Researcher: The target is the autoproteolytic subunit of translesion error-prone DNA polymerase V: MGHAQAVPLFASFVRAGFPSPAEDYIEGSLDLNRHLIRHPAATFIVRVEGESMTGAGIFPGDLLVVDRSVEPRDGHVVIAAVGGELTVKRLRGRPGAWRLVAEHPDFPPIVLDGDADDPSAAVWGVVTSAVRRLAGGG

The starting antibody Fv, numbered sequentially along each chain, is: VH: QVQLVQSGAEVKKPGASVKVSCKGSGYTFADLFMHWVRQAPGQRLEWIGEIFPESRAARYNQKFKGRVTLTVDISASTAYMELSSLRSEDTAVYYCARIGAEVYAMDIWGQGTLVTVSS VL: DVVMTQSPLSLPVTPGEPASISCRSSQSVAEDEDVNFLNWYLQKPGQSPQLLIYGASNRYSGVPDRFSGSGSGTDFTLKISRVEAEDVGVYYCMQNLLYPFTFGQGTKVEIK

Predicted complex (target, then binder):
């Protein structure tokens, strides 16, 4: 049974719980893995580095829930491969005119070239949630 | 027991299309990525693409330049790979392979489908 | 594309002796230094590939413990502590971090 990890390993690191009739909220508990992770076999946890998305409320040290089964669409926050490195950006545009946009004034947009009718070639996965630890020490 | 069973060998002429099927059993077909990989005679394995059946989200190796389409029929637990505008260099054994439920790797493979493209 | 380079390409072995296969990627296939997107497959004659090692070092279920994987980043090794006759075939490393996913050339292991 996999568990969540701090790296872009898929959700075999996340035990989404066993899908069994006996697994219910007997004492009112919430299993956040089940709540946040719709497709465990397609989901990775990624730690944010850098500040390009602070305008979207995504800060260094945040954990992003990244679902690779989701079709990328205009407005999604995505993990994209840029220059051989994975980075967090907002996907904007429409067929033939896709771009990756930072949510920070110091980062210019990146126009997706040539074959941009389908952005999925540049998009590694779609960010569905962000988790931030607010209490100290973290 | 988890199993992937592919359609039989095909002989095609250049310019035609081929559609290979891959039927999964023994697991929840909709919940795991299906990948396609090919191997030309004497060559290394070459990744073609992947599809997540539930969402139909798909990614492709751009070397195929839009000639490949991956689809699924969830009710039949079957994945399909269609390769169009066939060329002689597309002669290969084509495999489907699923990603494991708790192992991020292609853990179960189909038996392979030989596609021969000749004039 | 990430180029995966295996060495040696041909590996004749004597049964009972160890074997070692190297795989090097043209760029890192690791994230956060402890997560390596590197898998090892064996394709026996006339068969489909079968998974041996995933995540650089994890043995897949049912794989004998004479097989082990190690390495990180760009440099990986598969070892067979004592080769058996059933181990003959072509061994492939494969990276699944960056699209398109890519395989090494293969290392043909055969009994000499």

Modeller: All structures and binding outcomes here are predictions, with no measurements behind them.

Researcher: The first candidate has aspartate in place of heavy-chain H:Glu50, which salt-bridges target Arg68, and leucine in place of H:Arg59, which hydrogen-bonds to the target backbone at Arg68, Val123 and Trp124. How does it compare with the start?

Modeller: Predicted binding is far worse, with no reliable pose. Aspartate may fall short, and leucine's side chain cannot hydrogen-bond. The start remains the working design.

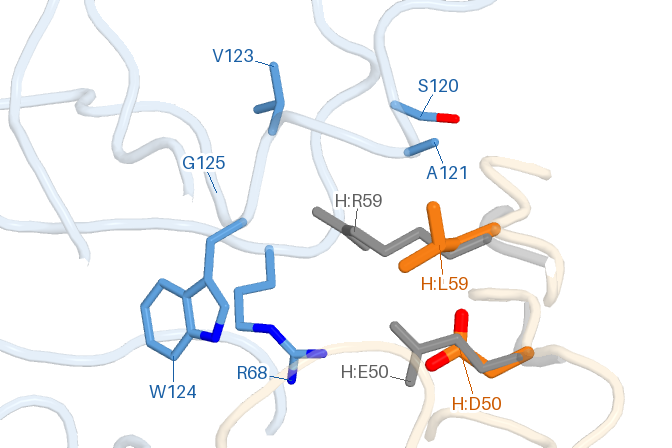
Aspartate and leucine in place of H:Glu50 and H:Arg59 are overlaid on the earlier pose near target Arg68 and Trp124, with old side chains gray, new ones orange and the target blue. The close-ups each come from a single predicted structure, whose polar contacts are dashed; some don't hold up in repeat predictions, and the text doesn't count them.

Researcher: Does affinity rise or fall with tyrosine in place of that backbone-binding H:Arg59 and methionine in place of light-chain L:Val35, which touches target Val7?

Modeller: Computed affinity falls sharply, again without a dependable pose. Both candidates remove H:Arg59, suggesting its hydrogen bonds matter, though neither isolates it.

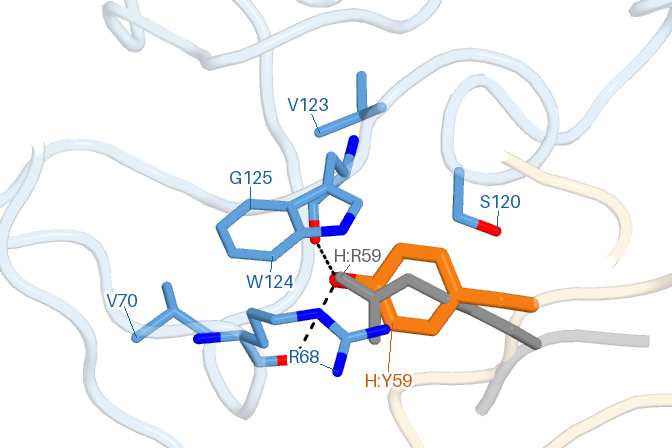
Tyrosine in place of H:Arg59, near target Arg68, Val123 and Trp124.

Researcher: Take threonine in place of both H:Ser55, which bonds to target Ser69's backbone, and H:Val103, which has no lasting contact. Does that raise binding?

Modeller: It does in the prediction, and this becomes the working design. H:Thr55 keeps the bond and also rests against Ser69, perhaps through its extra methyl. H:Thr103 remains unengaged but could contribute indirectly.

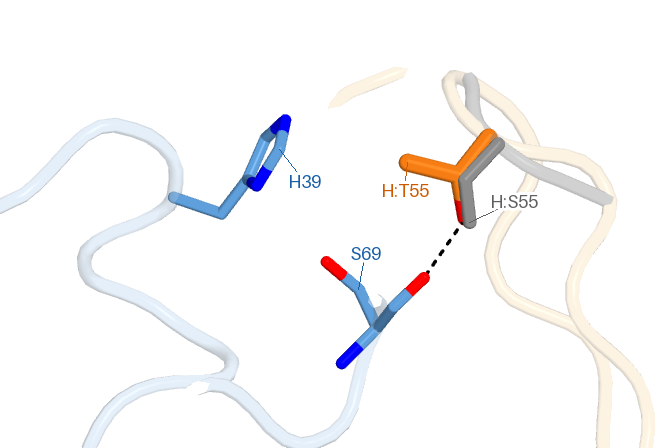
Threonine in place of H:Ser55, near target His39 and Ser69.

Researcher: How does binding compare with asparagine in place of H:Tyr104, which lies against target Phe44, and phenylalanine in place of L:Leu97, whose backbone bonds to target Trp124?

Modeller: Modelled binding is comparable, so neither is kept. H:Asn104 only grazes Phe44, while L:Phe97 retains the bond and reaches target Leu86.

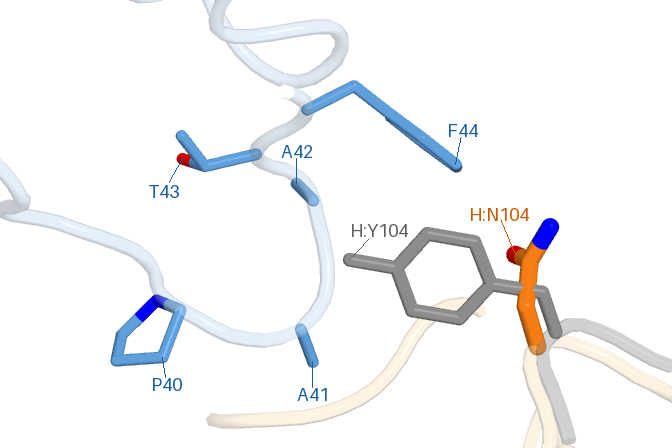
Asparagine in place of H:Tyr104, near target Phe44.

Researcher: Does phenylalanine in place of L:Leu97 alone, beside target Trp124, gain or lose affinity?

Modeller: Neither, by prediction, so the working design stands. The added contact with target Leu86 apparently offers little, and the backbone bond needs no particular side chain.

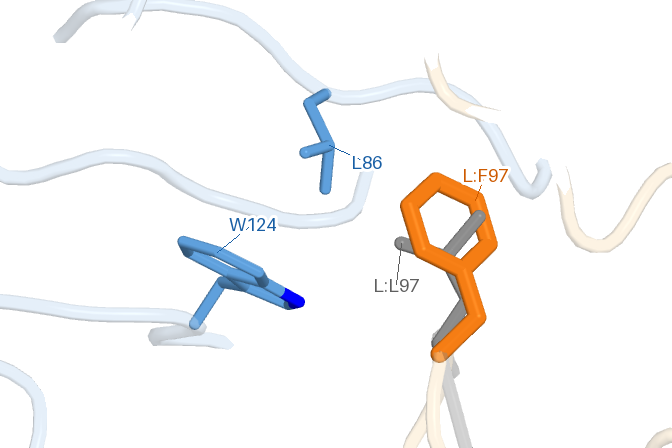
Phenylalanine in place of L:Leu97, near target Leu86 and Trp124.

Researcher: Say whether threonine in place of L:Phe37, which contacts target Phe44 and Trp124, raises binding.

Modeller: It doesn't; it lowers predicted binding and is dropped. Threonine holds no steady contact, probably being too short to reach those rings, and L:Leu98 loses target Gly84.

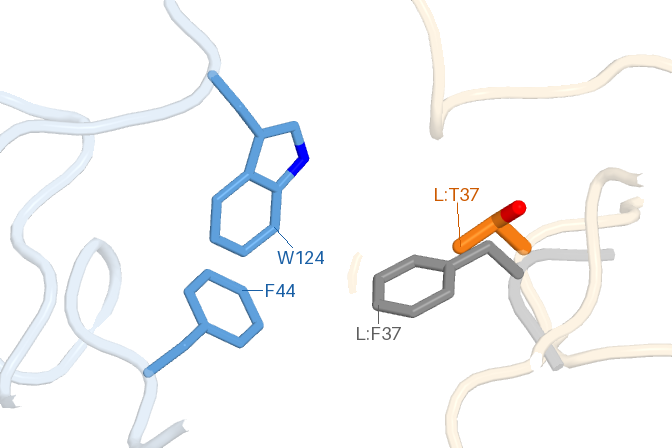
Threonine in place of L:Phe37, near target Phe44 and Trp124.

Researcher: What about leucine in place of L:Glu31, which brushes target Leu86, together with phenylalanine in place of L:Leu97, beside target Trp124?

Modeller: This is predicted to bind better, and both carry forward. L:Leu31 settles against target Val46 and Trp124. L:Phe97 covers Leu86 and Trp124 and adds a backbone bond to target Arg68. Since phenylalanine alone is neutral, exchanging a charge for a nonpolar group beside this hydrophobic patch likely helps, possibly in partnership with the ring.

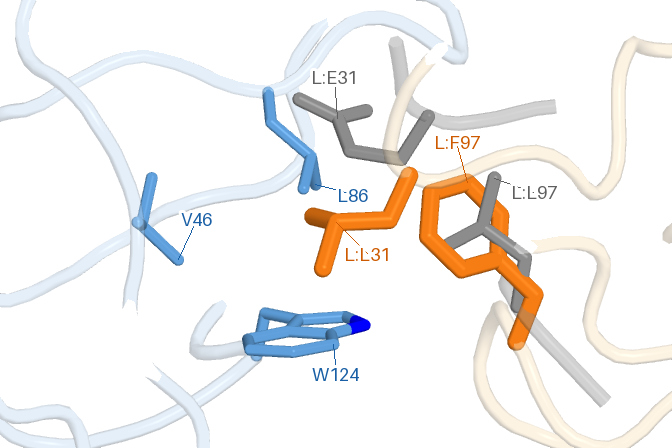
Leucine and phenylalanine in place of L:Glu31 and L:Leu97, near target Val46, Leu86 and Trp124.

Researcher: Is affinity gained or lost with methionine in place of L:Phe37, against target Phe44 and Trp124, and aspartate in place of L:Tyr99, against target Arg68?

Modeller: Computed affinity is about level, and neither is adopted. Methionine retains only Phe44. Aspartate salt-bridges Arg68, but two light-chain backbone bonds to that arginine disappear, so gains and losses may cancel.

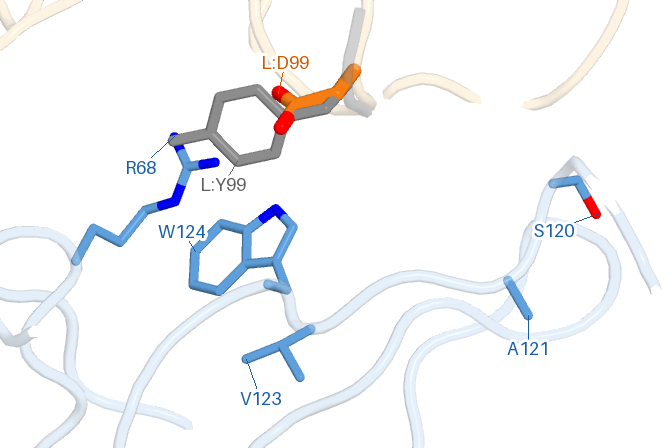
Aspartate in place of L:Tyr99, near target Arg68 and Trp124.

Researcher: Does phenylalanine in place of H:Ala57, which touches target Glu71, raise binding?

Modeller: It does in the model, and it joins the working design. The ring spans target Ser69, Val70, Glu71, Pro72 and Ser120, probably burying loop surface that a methyl cannot cover.

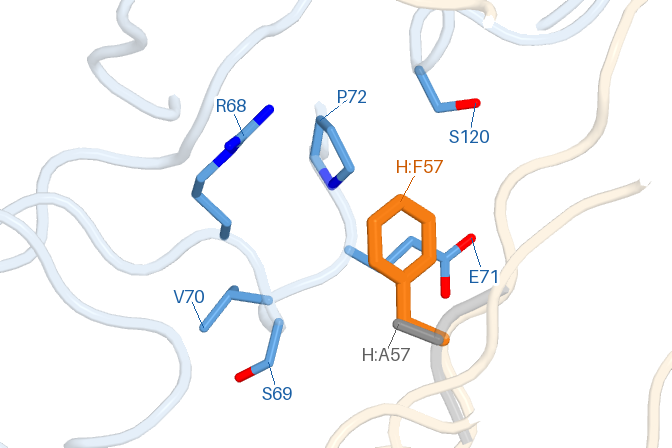
Phenylalanine in place of H:Ala57, near target Ser69 through Pro72 and Ser120.

Researcher: Consider tryptophan in place of H:Phe52, which meets target His39, Ala42 and Ser69, and isoleucine in place of L:Phe97, which engages target Arg68, Leu86 and Trp124. How does that compare?

Modeller: Expected binding is worse, so both are discarded. Tryptophan adds target Ala41, but L:Ile97 and H:Tyr104 lack the previous hydrogen bonds to Arg68. Either change might disturb the fit there.

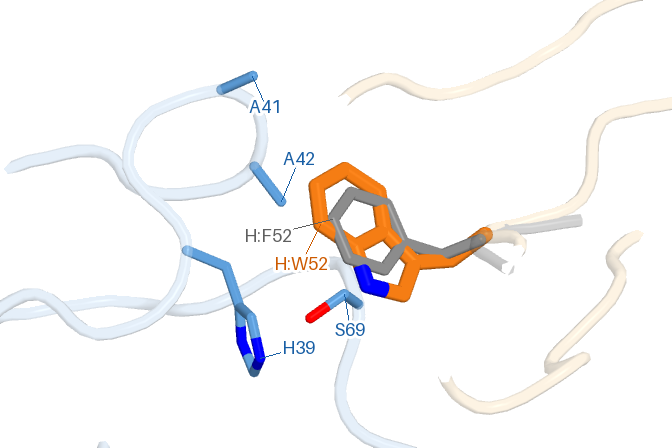
Tryptophan in place of H:Phe52, near target His39, Ala41, Ala42 and Ser69.

Researcher: Next is tyrosine in place of H:Phe33, which contacts target Ala42, Arg68 and Ser69, with threonine in place of H:Phe52, on target His39, Ala42 and Ser69. Gain or loss?

Modeller: A large predicted loss, so neither stays. H:Tyr33 bonds to the target backbone, but H:Thr52 touches only Ser69, while H:Arg59 loses its bond to target Trp124 and L:Tyr99 its bond to Arg68. New polar contacts seemingly cannot make up for those losses.

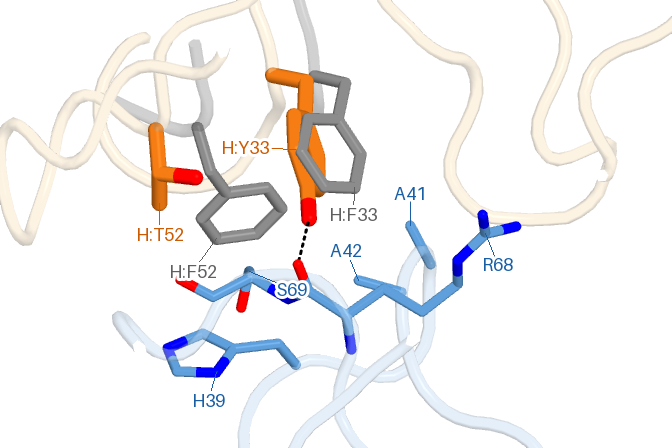
Tyrosine and threonine in place of H:Phe33 and H:Phe52, near target Ala42, Arg68 and Ser69.

Researcher: Does binding rise with leucine in place of H:Phe57, spread across the target's loops, and histidine in place of L:Tyr99, hydrogen-bonded to target Arg68?

Modeller: No, modelled binding falls, and the working design holds. Leucine reaches only target Ser69 and Glu71, histidine scarcely meets Arg68, and H:Arg59 loses two bonds to the target backbone. Reduced reach at either position could be responsible.

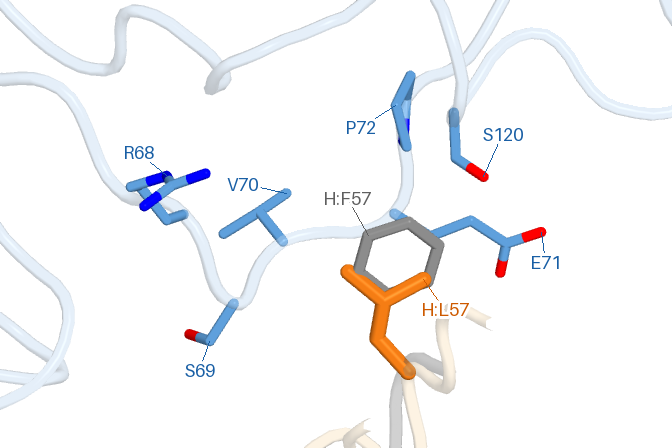
Leucine in place of H:Phe57, near target Ser69 and Glu71.

Researcher: How does phenylalanine fare in place of H:Tyr104, which touches target Phe44 and hydrogen-bonds to target Arg68?

Modeller: It is predicted to bind comparably and isn't retained. The ring leaves Arg68 but keeps Phe44 and adds target Ala41, so the hydroxyl looks dispensable.

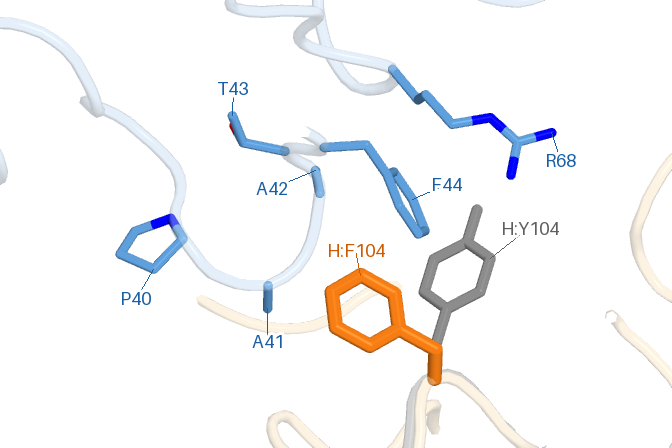
Phenylalanine in place of H:Tyr104, near target Ala41, Phe44 and Arg68.

Researcher: Does affinity shift with tyrosine in place of the loop-covering H:Phe57 and serine in place of L:Gln27, which skims target Gly83 and Gly84?

Modeller: Neither gain nor loss is predicted, and neither change carries forward. Tyrosine keeps the ring's contacts except target Ser120, while serine makes no stable contact. Either ring seems to suit these loops.

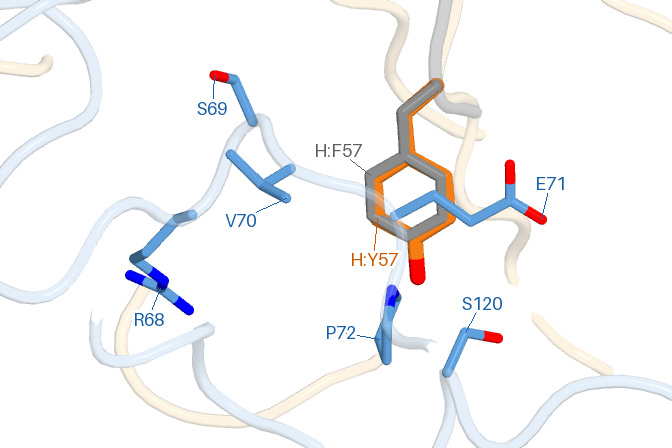
Tyrosine in place of H:Phe57, near target Ser69 through Pro72.

Researcher: Take asparagine in place of H:Phe52, against target His39, Ala42 and Ser69, and glutamine in place of L:Tyr99, bonded to target Arg68. Does that raise binding?

Modeller: It lowers computed binding, so both are set aside. Asparagine only bonds to Ser69's backbone, glutamine disengages, and H:Glu54 loses its bond to His39. Removing the rings probably loosens the surrounding packing.

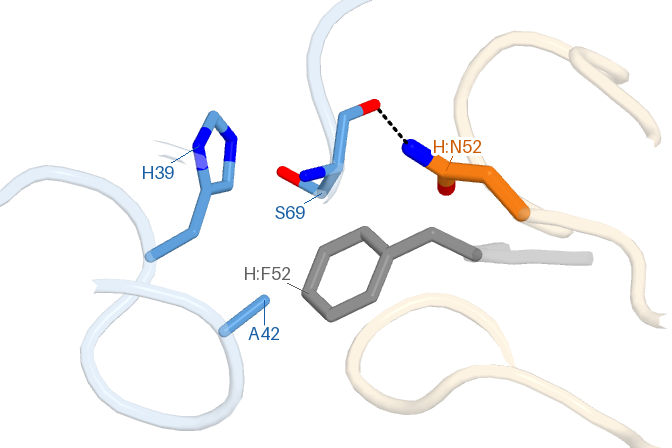
Asparagine in place of H:Phe52, near target His39, Ala42 and Ser69.

Researcher: Which design is best overall?

Modeller: The one carrying H:Thr55, H:Phe57, H:Thr103, L:Leu31 and L:Phe97, which has a confidently modelled interface and is predicted to bind far better than the start: VH: QVQLVQSGAEVKKPGASVKVSCKGSGYTFADLFMHWVRQAPGQRLEWIGEIFPETRFARYNQKFKGRVTLTVDISASTAYMELSSLRSEDTAVYYCARIGAETYAMDIWGQGTLVTVSS VL: DVVMTQSPLSLPVTPGEPASISCRSSQSVALDEDVNFLNWYLQKPGQSPQLLIYGASNRYSGVPDRFSGSGSGTDFTLKISRVEAEDVGVYYCMQNFLYPFTFGQGTKVEIK

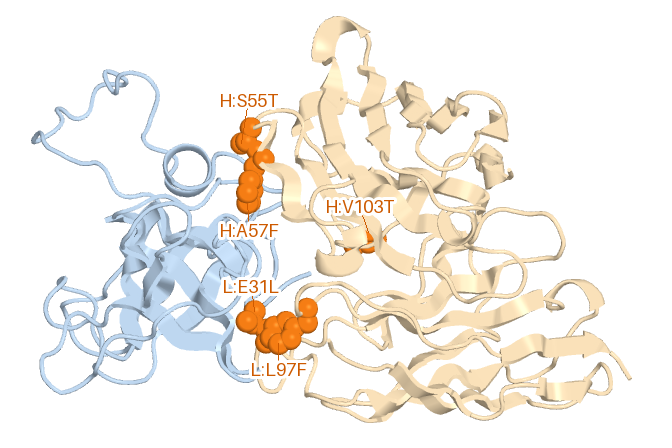
The final complex, with the target pale blue, the binder pale orange and side chains differing from the start as orange spheres.

Researcher: What does this target want from a binder?

Modeller: The predictions favor nonpolar side chains over target Phe44, Val46, Leu86 and Trp124: L:Leu31 paired with L:Phe97, and enough reach at L:37. They favor an aromatic ring at H:57 over the target's Ser69 loop, with H:Phe33, H:Phe52 and H:Thr55 alongside. Around target Arg68, they favor the polar bonds of H:Glu50, H:Arg59 and L:Tyr99, though that evidence comes from paired changes, and aspartate at L:99 is tolerated in one pairing. H:104 is more permissive.

They argue against shortening L:Phe37 to threonine and, again judging from pairs, against replacing H:Arg59 or making H:Phe52 either bulkier or small and polar.